Mutational analysis of a nanobody modelled against bacterial aspartate ammonia-lyase

A proline, the only strand residue at a site otherwise built from helices and loops, marked the surface examined here. The target was a bacterial aspartate ammonia-lyase, possibly a single domain of it, and the binder was a 125-residue nanobody. All structures were predicted by computer, and all outcomes were calculated from their interfaces rather than measured.

Target sequence: MKISSNLTGIAGAHYVSAILSQKGFIAMLTSRNTKGIDILVSSENSFKSVGIQIKANRDSRRKGWLLSKKDENIESENLIYCFVNLKANELPDVYIVPSQLVAKTLKEEYQIWLNTPGKKGQARNDNPMRMFFANDEQLNKWEIIENLII

Starting nanobody: QVQLVESGGGSVQAGGSLRLSCVASGDTKYILAFGWFRQAPGKEREGVAALYLYGGKTYYADSVKGRFTVSLDNAKNTVYLQMNSLKPEDTALYYCAASNGYALSKLDPSKAKYWGQGTQVTVSA

The predicted pose of the binder on its target:
Amino acid sequence: MKISSNLTGIAGAHYVSAILSQKGFIAMLTSRNTKGIDILVSSENSFKSVGIQIKANRDSRRKGWLLSKKDENIESENLIYCFVNLKANELPDVYIVPSQLVAKTLKEEYQIWLNTPGKKGQARNDNPMRMFFANDEQLNKWEIIENLII
Amino acid sequence: QVQLVESGGGSVQAGGSLRLSCVASGDTKYILAFGWFRQAPGKEREGVAALYLYGGKTYYADSVKGRFTVSLDNAKNTVYLQMNSLKPEDTALYYCAASNGYALSKLDPSKAKYWGQGTQVTVSA
Repeated sequence: MKISSNLTGIAGAHYVSAILSQKGFIAMLTSRNTKGIDILVSSENSFKSVGIQIKANRDSRRKGWLLSKKDENIESENLIYCFVNLKANELPDVYIVPSQLVAKTLKEEYQIWLNTPGKKGQARNDNPMRMFFANDEQLNKWEIIENLII
Repeated sequence: QVQLVESGGGSVQAGGSLRLSCVASGDTKYILAFGWFRQAPGKEREGVAALYLYGGKTYYADSVKGRFTVSLDNAKNTVYLQMNSLKPEDTALYYCAASNGYALSKLDPSKAKYWGQGTQVTVSA
């Protein structure tokens, strides 16, 4: 069964939105024209809001998500990444990571990779691709989002 | 592994001030919150204050609100507890704590993953 990358992203966004709504938050899916934010989250009794960026994949046992150089420069206390691993017959895993930590992680790991020759001694070429690998300590940490709103 | 080292404890007269420091070292990348806890002799350890690294949200026990302030120097990986208007009932061993991927919500010590050794604060009448 082949499923497009667009449908993967849509599934991830709906899953995260459903969980946040079940927890009593106002979770609004944004239009495709909204740069860098897939869900806007707030509550009725707060003037605070949080932007969520969804990155979804399928079948990633490495817990890795494709990002880009632009993600190294996105640091906002009110922006959280939700990395979603969609599984065939199980509920998805969601890793919840502040944007500042994502940016720091990408910068550090890319510089190490760029400055480390390949297995055959070859030099690395600079490119815009980044990979984020989640840590199990980030799994289902919804309180990170909740604490920014409440 | 994360190591937490407290300093700044001591003796002070009621009404005085002290500032506690806690330096975090080691694998601190995944720490999301710091907290201060205290334990008087014969009592259970209780939460005093907490600070979340992202978003800057702080929490205080009712007994210290308005008198204590928690803060963070991110460049030095150091969390502080400024204690003003100290009272004899503030006498305790004060512990720094950190949560790895968890909030220290409701000042619950079971949410802490790392603990310091403690620094003594004694407030005389």

Numbering ran sequentially along each chain, without an antibody scheme. Each trial mutated the best nanobody so far, termed the parent sequence, and was compared with it.

Trial 1. S105K replaced a CDR3 serine that had no consistent contact with the target. The modelled interaction was essentially unchanged, and the parent sequence was retained. The lysine only grazed target N147 and I150, probably too lightly to matter.

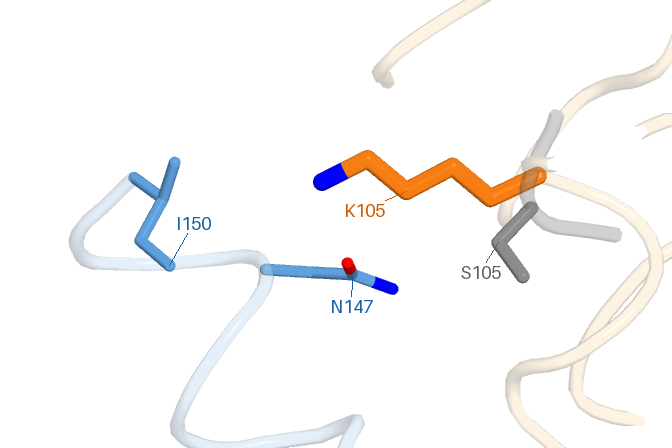
S105K near target N147 and I150, with the old side chain gray, the new one orange and target residues blue, as in all close-ups. Each close-up shows one of several predicted models, with close polar atoms joined by dashes; a bond that most other predictions lack is treated as absent in the text.

Trial 2. G101L added a side chain to a CDR3 glycine that brushed target K141 and E143. The variant scored level with the parent sequence and was not kept. The leucine made only glancing contact with E143, so its hydrophobic surface apparently went unused in this background.

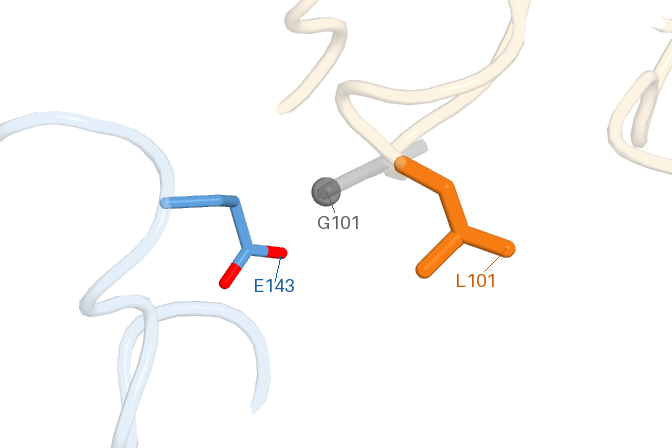
G101L near target E143, with the old binder superimposed on the new pose.

Trial 3. K29P altered a CDR1 lysine that lay against target L101 and T105 and formed a salt bridge with E109. The mutation was predicted to be severely damaging and was discarded. The variant could not be placed reliably on the target. Proline cannot pair with a glutamate, and its ring may also have distorted the loop.

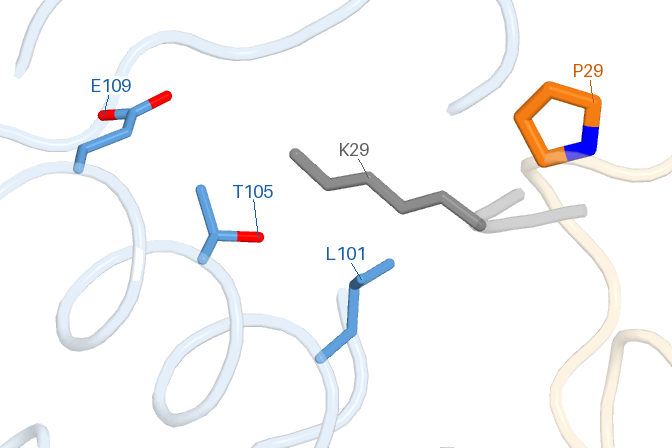
K29P with target L101, T105 and E109.

Trial 4. Y30Q and G101D were introduced together. The CDR1 tyrosine had rested on target N135 and Q138, while the CDR3 glycine had skimmed K141 and E143. The double mutant was a poorer predicted binder and was dropped. Its position on the target was uncertain. Loss of the aromatic ring or a new acid near E143 might have been responsible, but the trial could not separate them.

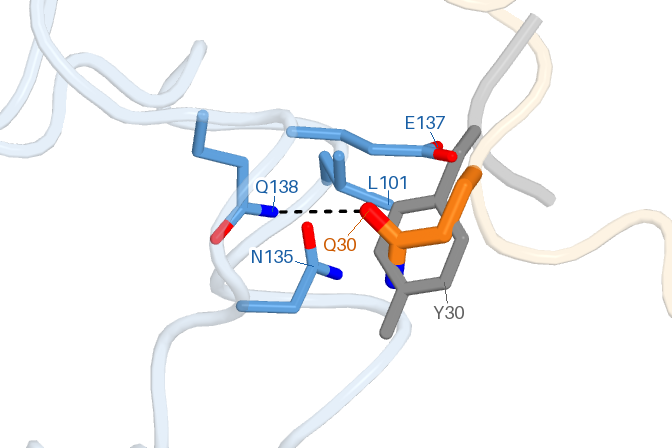
Y30Q, one of the paired mutations, with target L101, N135, E137 and Q138.

Trial 5. Y30D changed only the tyrosine that contacted target N135 and Q138. This variant scored far below the parent sequence, which stayed in place. No dependable binding mode emerged. Both replacements at binder position 30 were smaller and non-aromatic, suggesting that the broad ring suited these amide side chains; aspartate may also have been repelled by target E137.

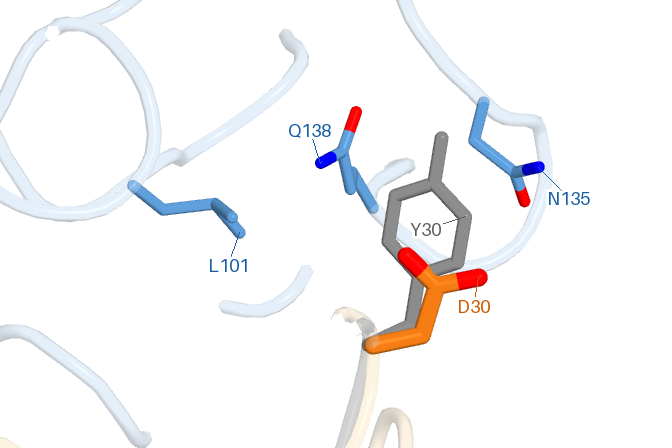
Y30D, superimposed on the parent pose, with target L101, N135 and Q138.

Trial 6. Y54K exchanged a CDR2 tyrosine that sat against target P98 and Q100. The modelled interaction became weaker, and the mutation was rejected. The predicted arrangement was too uncertain to assign contacts. Aromatic rings stack well on proline, and a flexible, charged chain was probably a poor substitute.

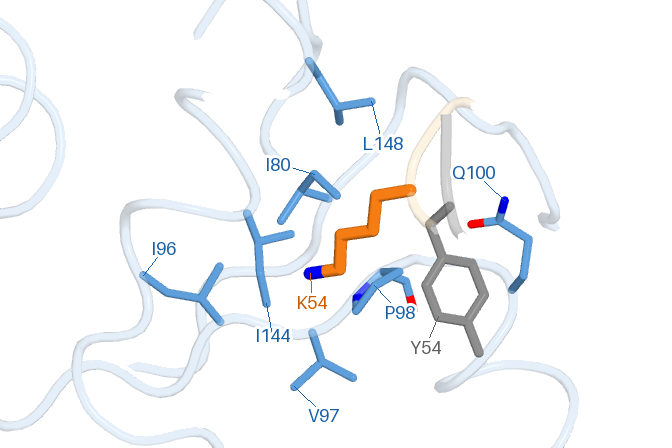
Y54K, superimposed on the parent pose, with target P98, Q100 and surrounding residues.

Trial 7. N100L replaced a CDR3 asparagine that made marginal contact with target E137. The variant was a poorer predicted binder and was set aside. It had no well-defined placement. So slight an original contact did not explain the loss, although a polar residue may have suited the charged surroundings or the shape of the loop.

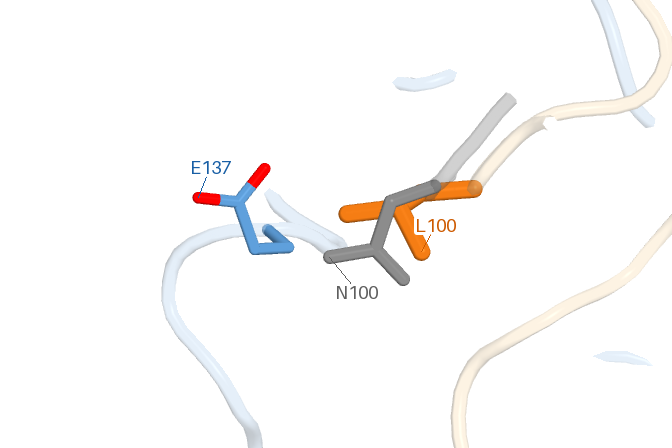
N100L near target E137.

Trial 8. G55V and G101D were combined. The CDR2 glycine had lain just within reach of target E77 and L148, and the CDR3 glycine of K141 and E143. The pair was predicted to be advantageous and entered the parent sequence. Binder V55 packed against L148, a natural hydrophobic match, while D101 pressed on E143 despite their shared negative charge. Elsewhere, binder Y30 gained a hydrogen bond to N135 and contact with E137, and K57 settled against L148. Binder K29 left target L101, Y52 left N147, and K57 lost its hydrogen bond to the I150 backbone. The valine offered the simpler explanation, but neither mutation was tested alone.

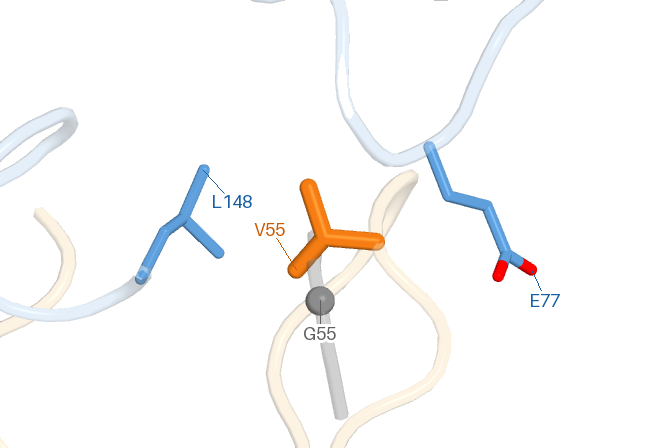
G55V, one of the paired mutations, with target E77 and L148.

Trial 9. K57R lengthened a CDR2 side chain that packed against target L148. The modelled interaction grew stronger, and the arginine was carried forward. It kept that packing and formed hydrogen bonds to target N78 and the L148 backbone. Binder V55 also came to rest on E77, and D101 hydrogen-bonded to N147. The multiple donors of the guanidinium group plausibly outweighed its proximity to the positive target K48.

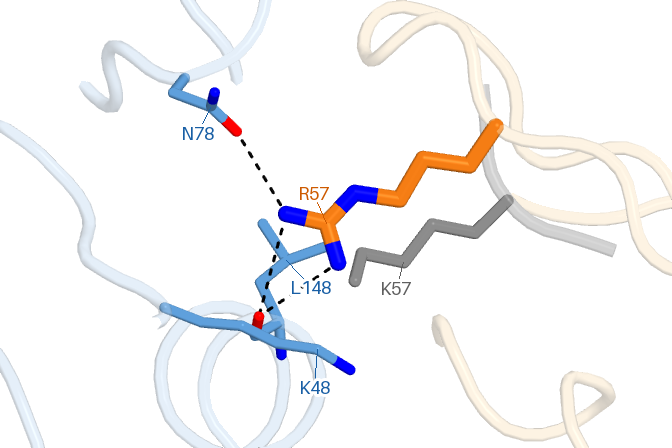
K57R with target K48, N78 and L148.

Trial 10. Y54F removed the hydroxyl from the CDR2 tyrosine, which by then contacted target P98, Q100 and L101. The variant scored below the parent sequence and was not adopted. Phenylalanine still met Q100 and L101 but no longer P98, and the hydrogen bond from binder D101 to N147 disappeared. An aromatic ring alone thus seemed insufficient; the hydroxyl may have helped seat it, although no hydrogen bond from it was identified.

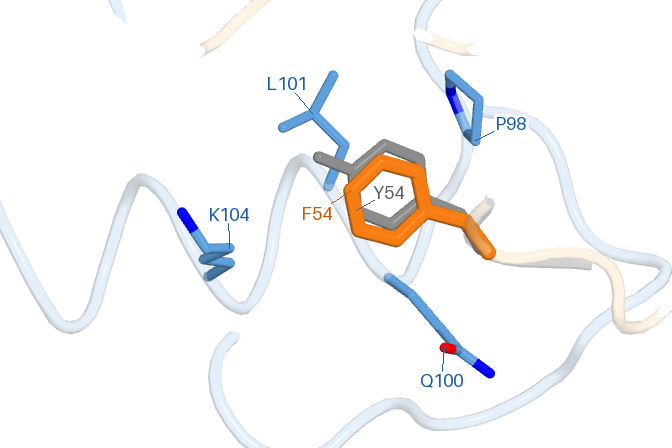
Y54F with target P98, Q100, L101 and K104.

Trial 11. Y54D placed an acid where the same tyrosine covered target P98, Q100 and L101. The result was a much poorer predicted binder, so the tyrosine remained. No reliable complex was obtained. A short carboxylate probably could not cover this largely nonpolar patch and would have been costly to bury there.

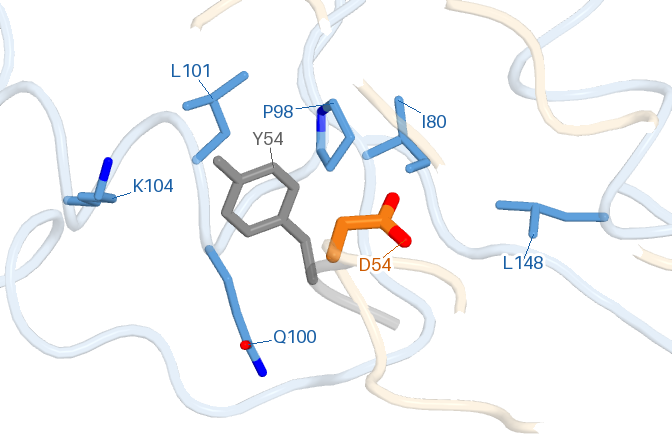
Y54D, superimposed on the parent pose, with target P98, Q100, L101 and surrounding residues.

Trial 12. S99D changed a CDR3 serine that made no lasting contact with the target. The variant scored above the parent sequence and replaced it. The aspartate also stayed clear of the target, but binder L32 gained contact with P98 and binder N100 hydrogen-bonded to K141. Binder D101 now bonded to N147 through its backbone instead of its side chain, and its close approach to the charge of E143 was relieved. The benefit was presumably indirect, perhaps through repositioning of CDR3.

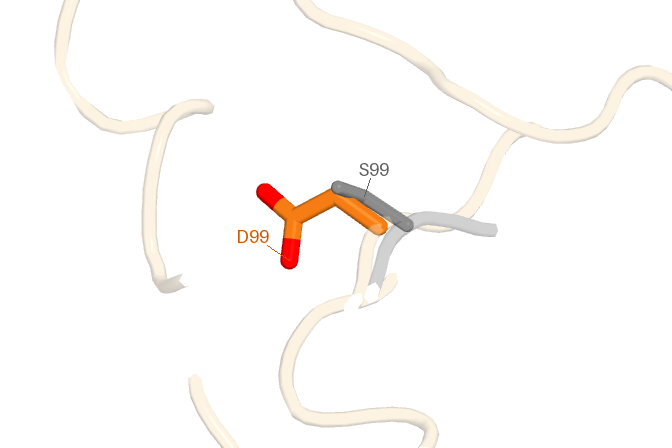
S99D, with no target residue close enough to be drawn.

Trial 13. D101L replaced the CDR3 aspartate whose backbone hydrogen-bonded to target N147. The modelled interaction strengthened, and the leucine was kept. It preserved the backbone bond and packed against target K141 and E143, probably along their aliphatic portions, although binder N100 lost its bond to K141. Leucine had offered no advantage over glycine in trial 2. The intervening mutations may have positioned the loop to use it, or removing the acid may itself have helped.

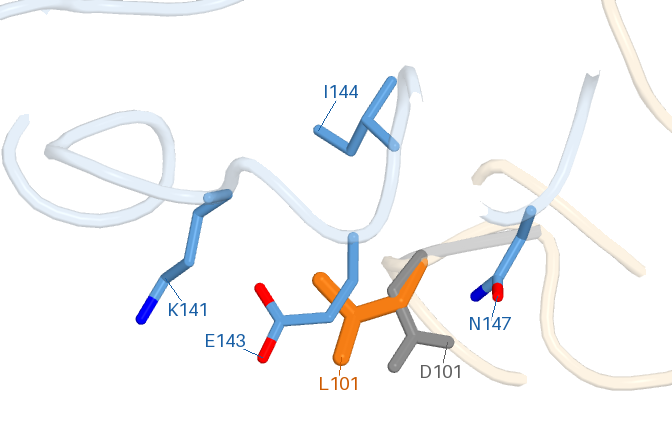
D101L with target K141, E143, I144 and N147.

Trial 14. V55L and R57L were made together in CDR2. Both original residues packed on target L148, and the arginine also hydrogen-bonded to its backbone while lying near K48. The combination was predicted to be highly damaging and was abandoned. The variant lacked a trustworthy pose. Leucine at position 57 could not supply the side-chain hydrogen bond, and at position 55 it may have been too bulky, but their effects were not separated.

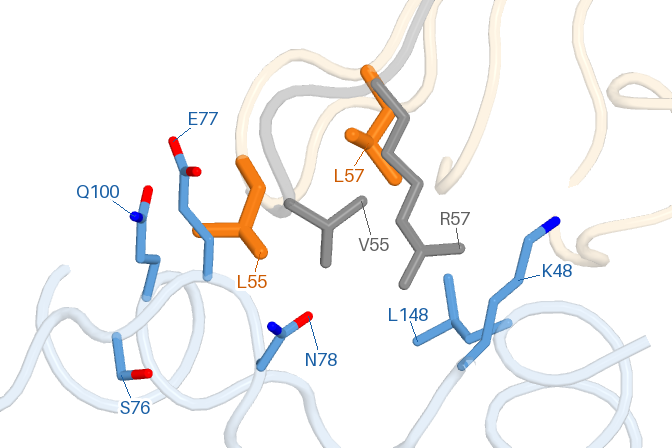
V55L and R57L, superimposed on the parent pose, with target K48, E77, N78, L148 and neighbouring residues.

Trial 15. L101I moved the branch point of the CDR3 residue that packed on target K141 and E143 and bonded through its backbone to N147. The mutation was predicted to be tolerated without clear gain, so leucine was retained. Isoleucine kept these contacts and also reached target I144, suggesting that either aliphatic shape fitted.

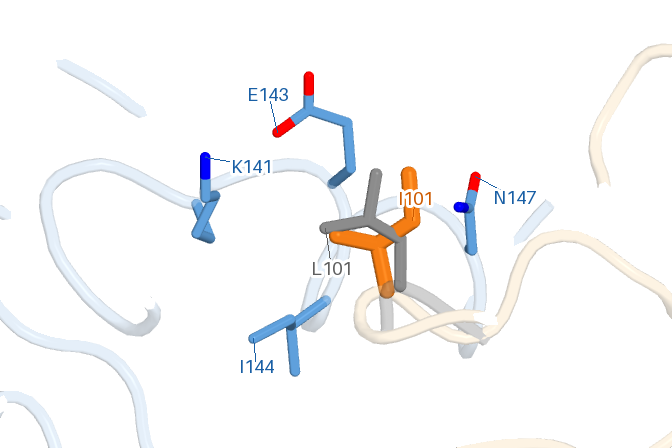
L101I with target K141, E143, I144 and N147.

The best design came from trial 13 and differed from the start by G55V, K57R, S99D and G101L. It was a far better predicted binder than the starting nanobody, and its interface was modelled with confidence.

Final nanobody: QVQLVESGGGSVQAGGSLRLSCVASGDTKYILAFGWFRQAPGKEREGVAALYLYVGRTYYADSVKGRFTVSLDNAKNTVYLQMNSLKPEDTALYYCAADNLYALSKLDPSKAKYWGQGTQVTVSA

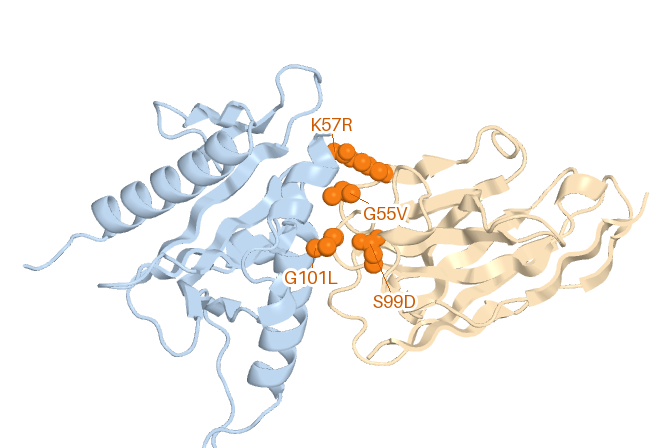
The final complex, with the target pale blue, the binder pale orange and side chains that differ from the start shown as orange spheres.

Overall, the predictions favored aromatic and aliphatic cover for target P98, L101, I144 and L148, supplied by binder L32, Y52, Y54, V55 and Y102. Tyrosine was preferred at binder position 54, even over phenylalanine, and at position 30, against target N135, E137 and Q138. Around this core, binder K29 and K113 formed salt bridges with target E109 and E137, arginine at 57 bonded to the L148 backbone, and the backbones of binder residues 101 and 102 bonded to N147. In CDR3, the models favored aspartate at 99, away from the target, and, in that background, leucine or isoleucine at 101 against K141 and E143. They disfavored replacing Y30 or Y54 with charged residues, especially aspartate, as well as proline at 29, leucine at 100 and paired leucines at 55 and 57.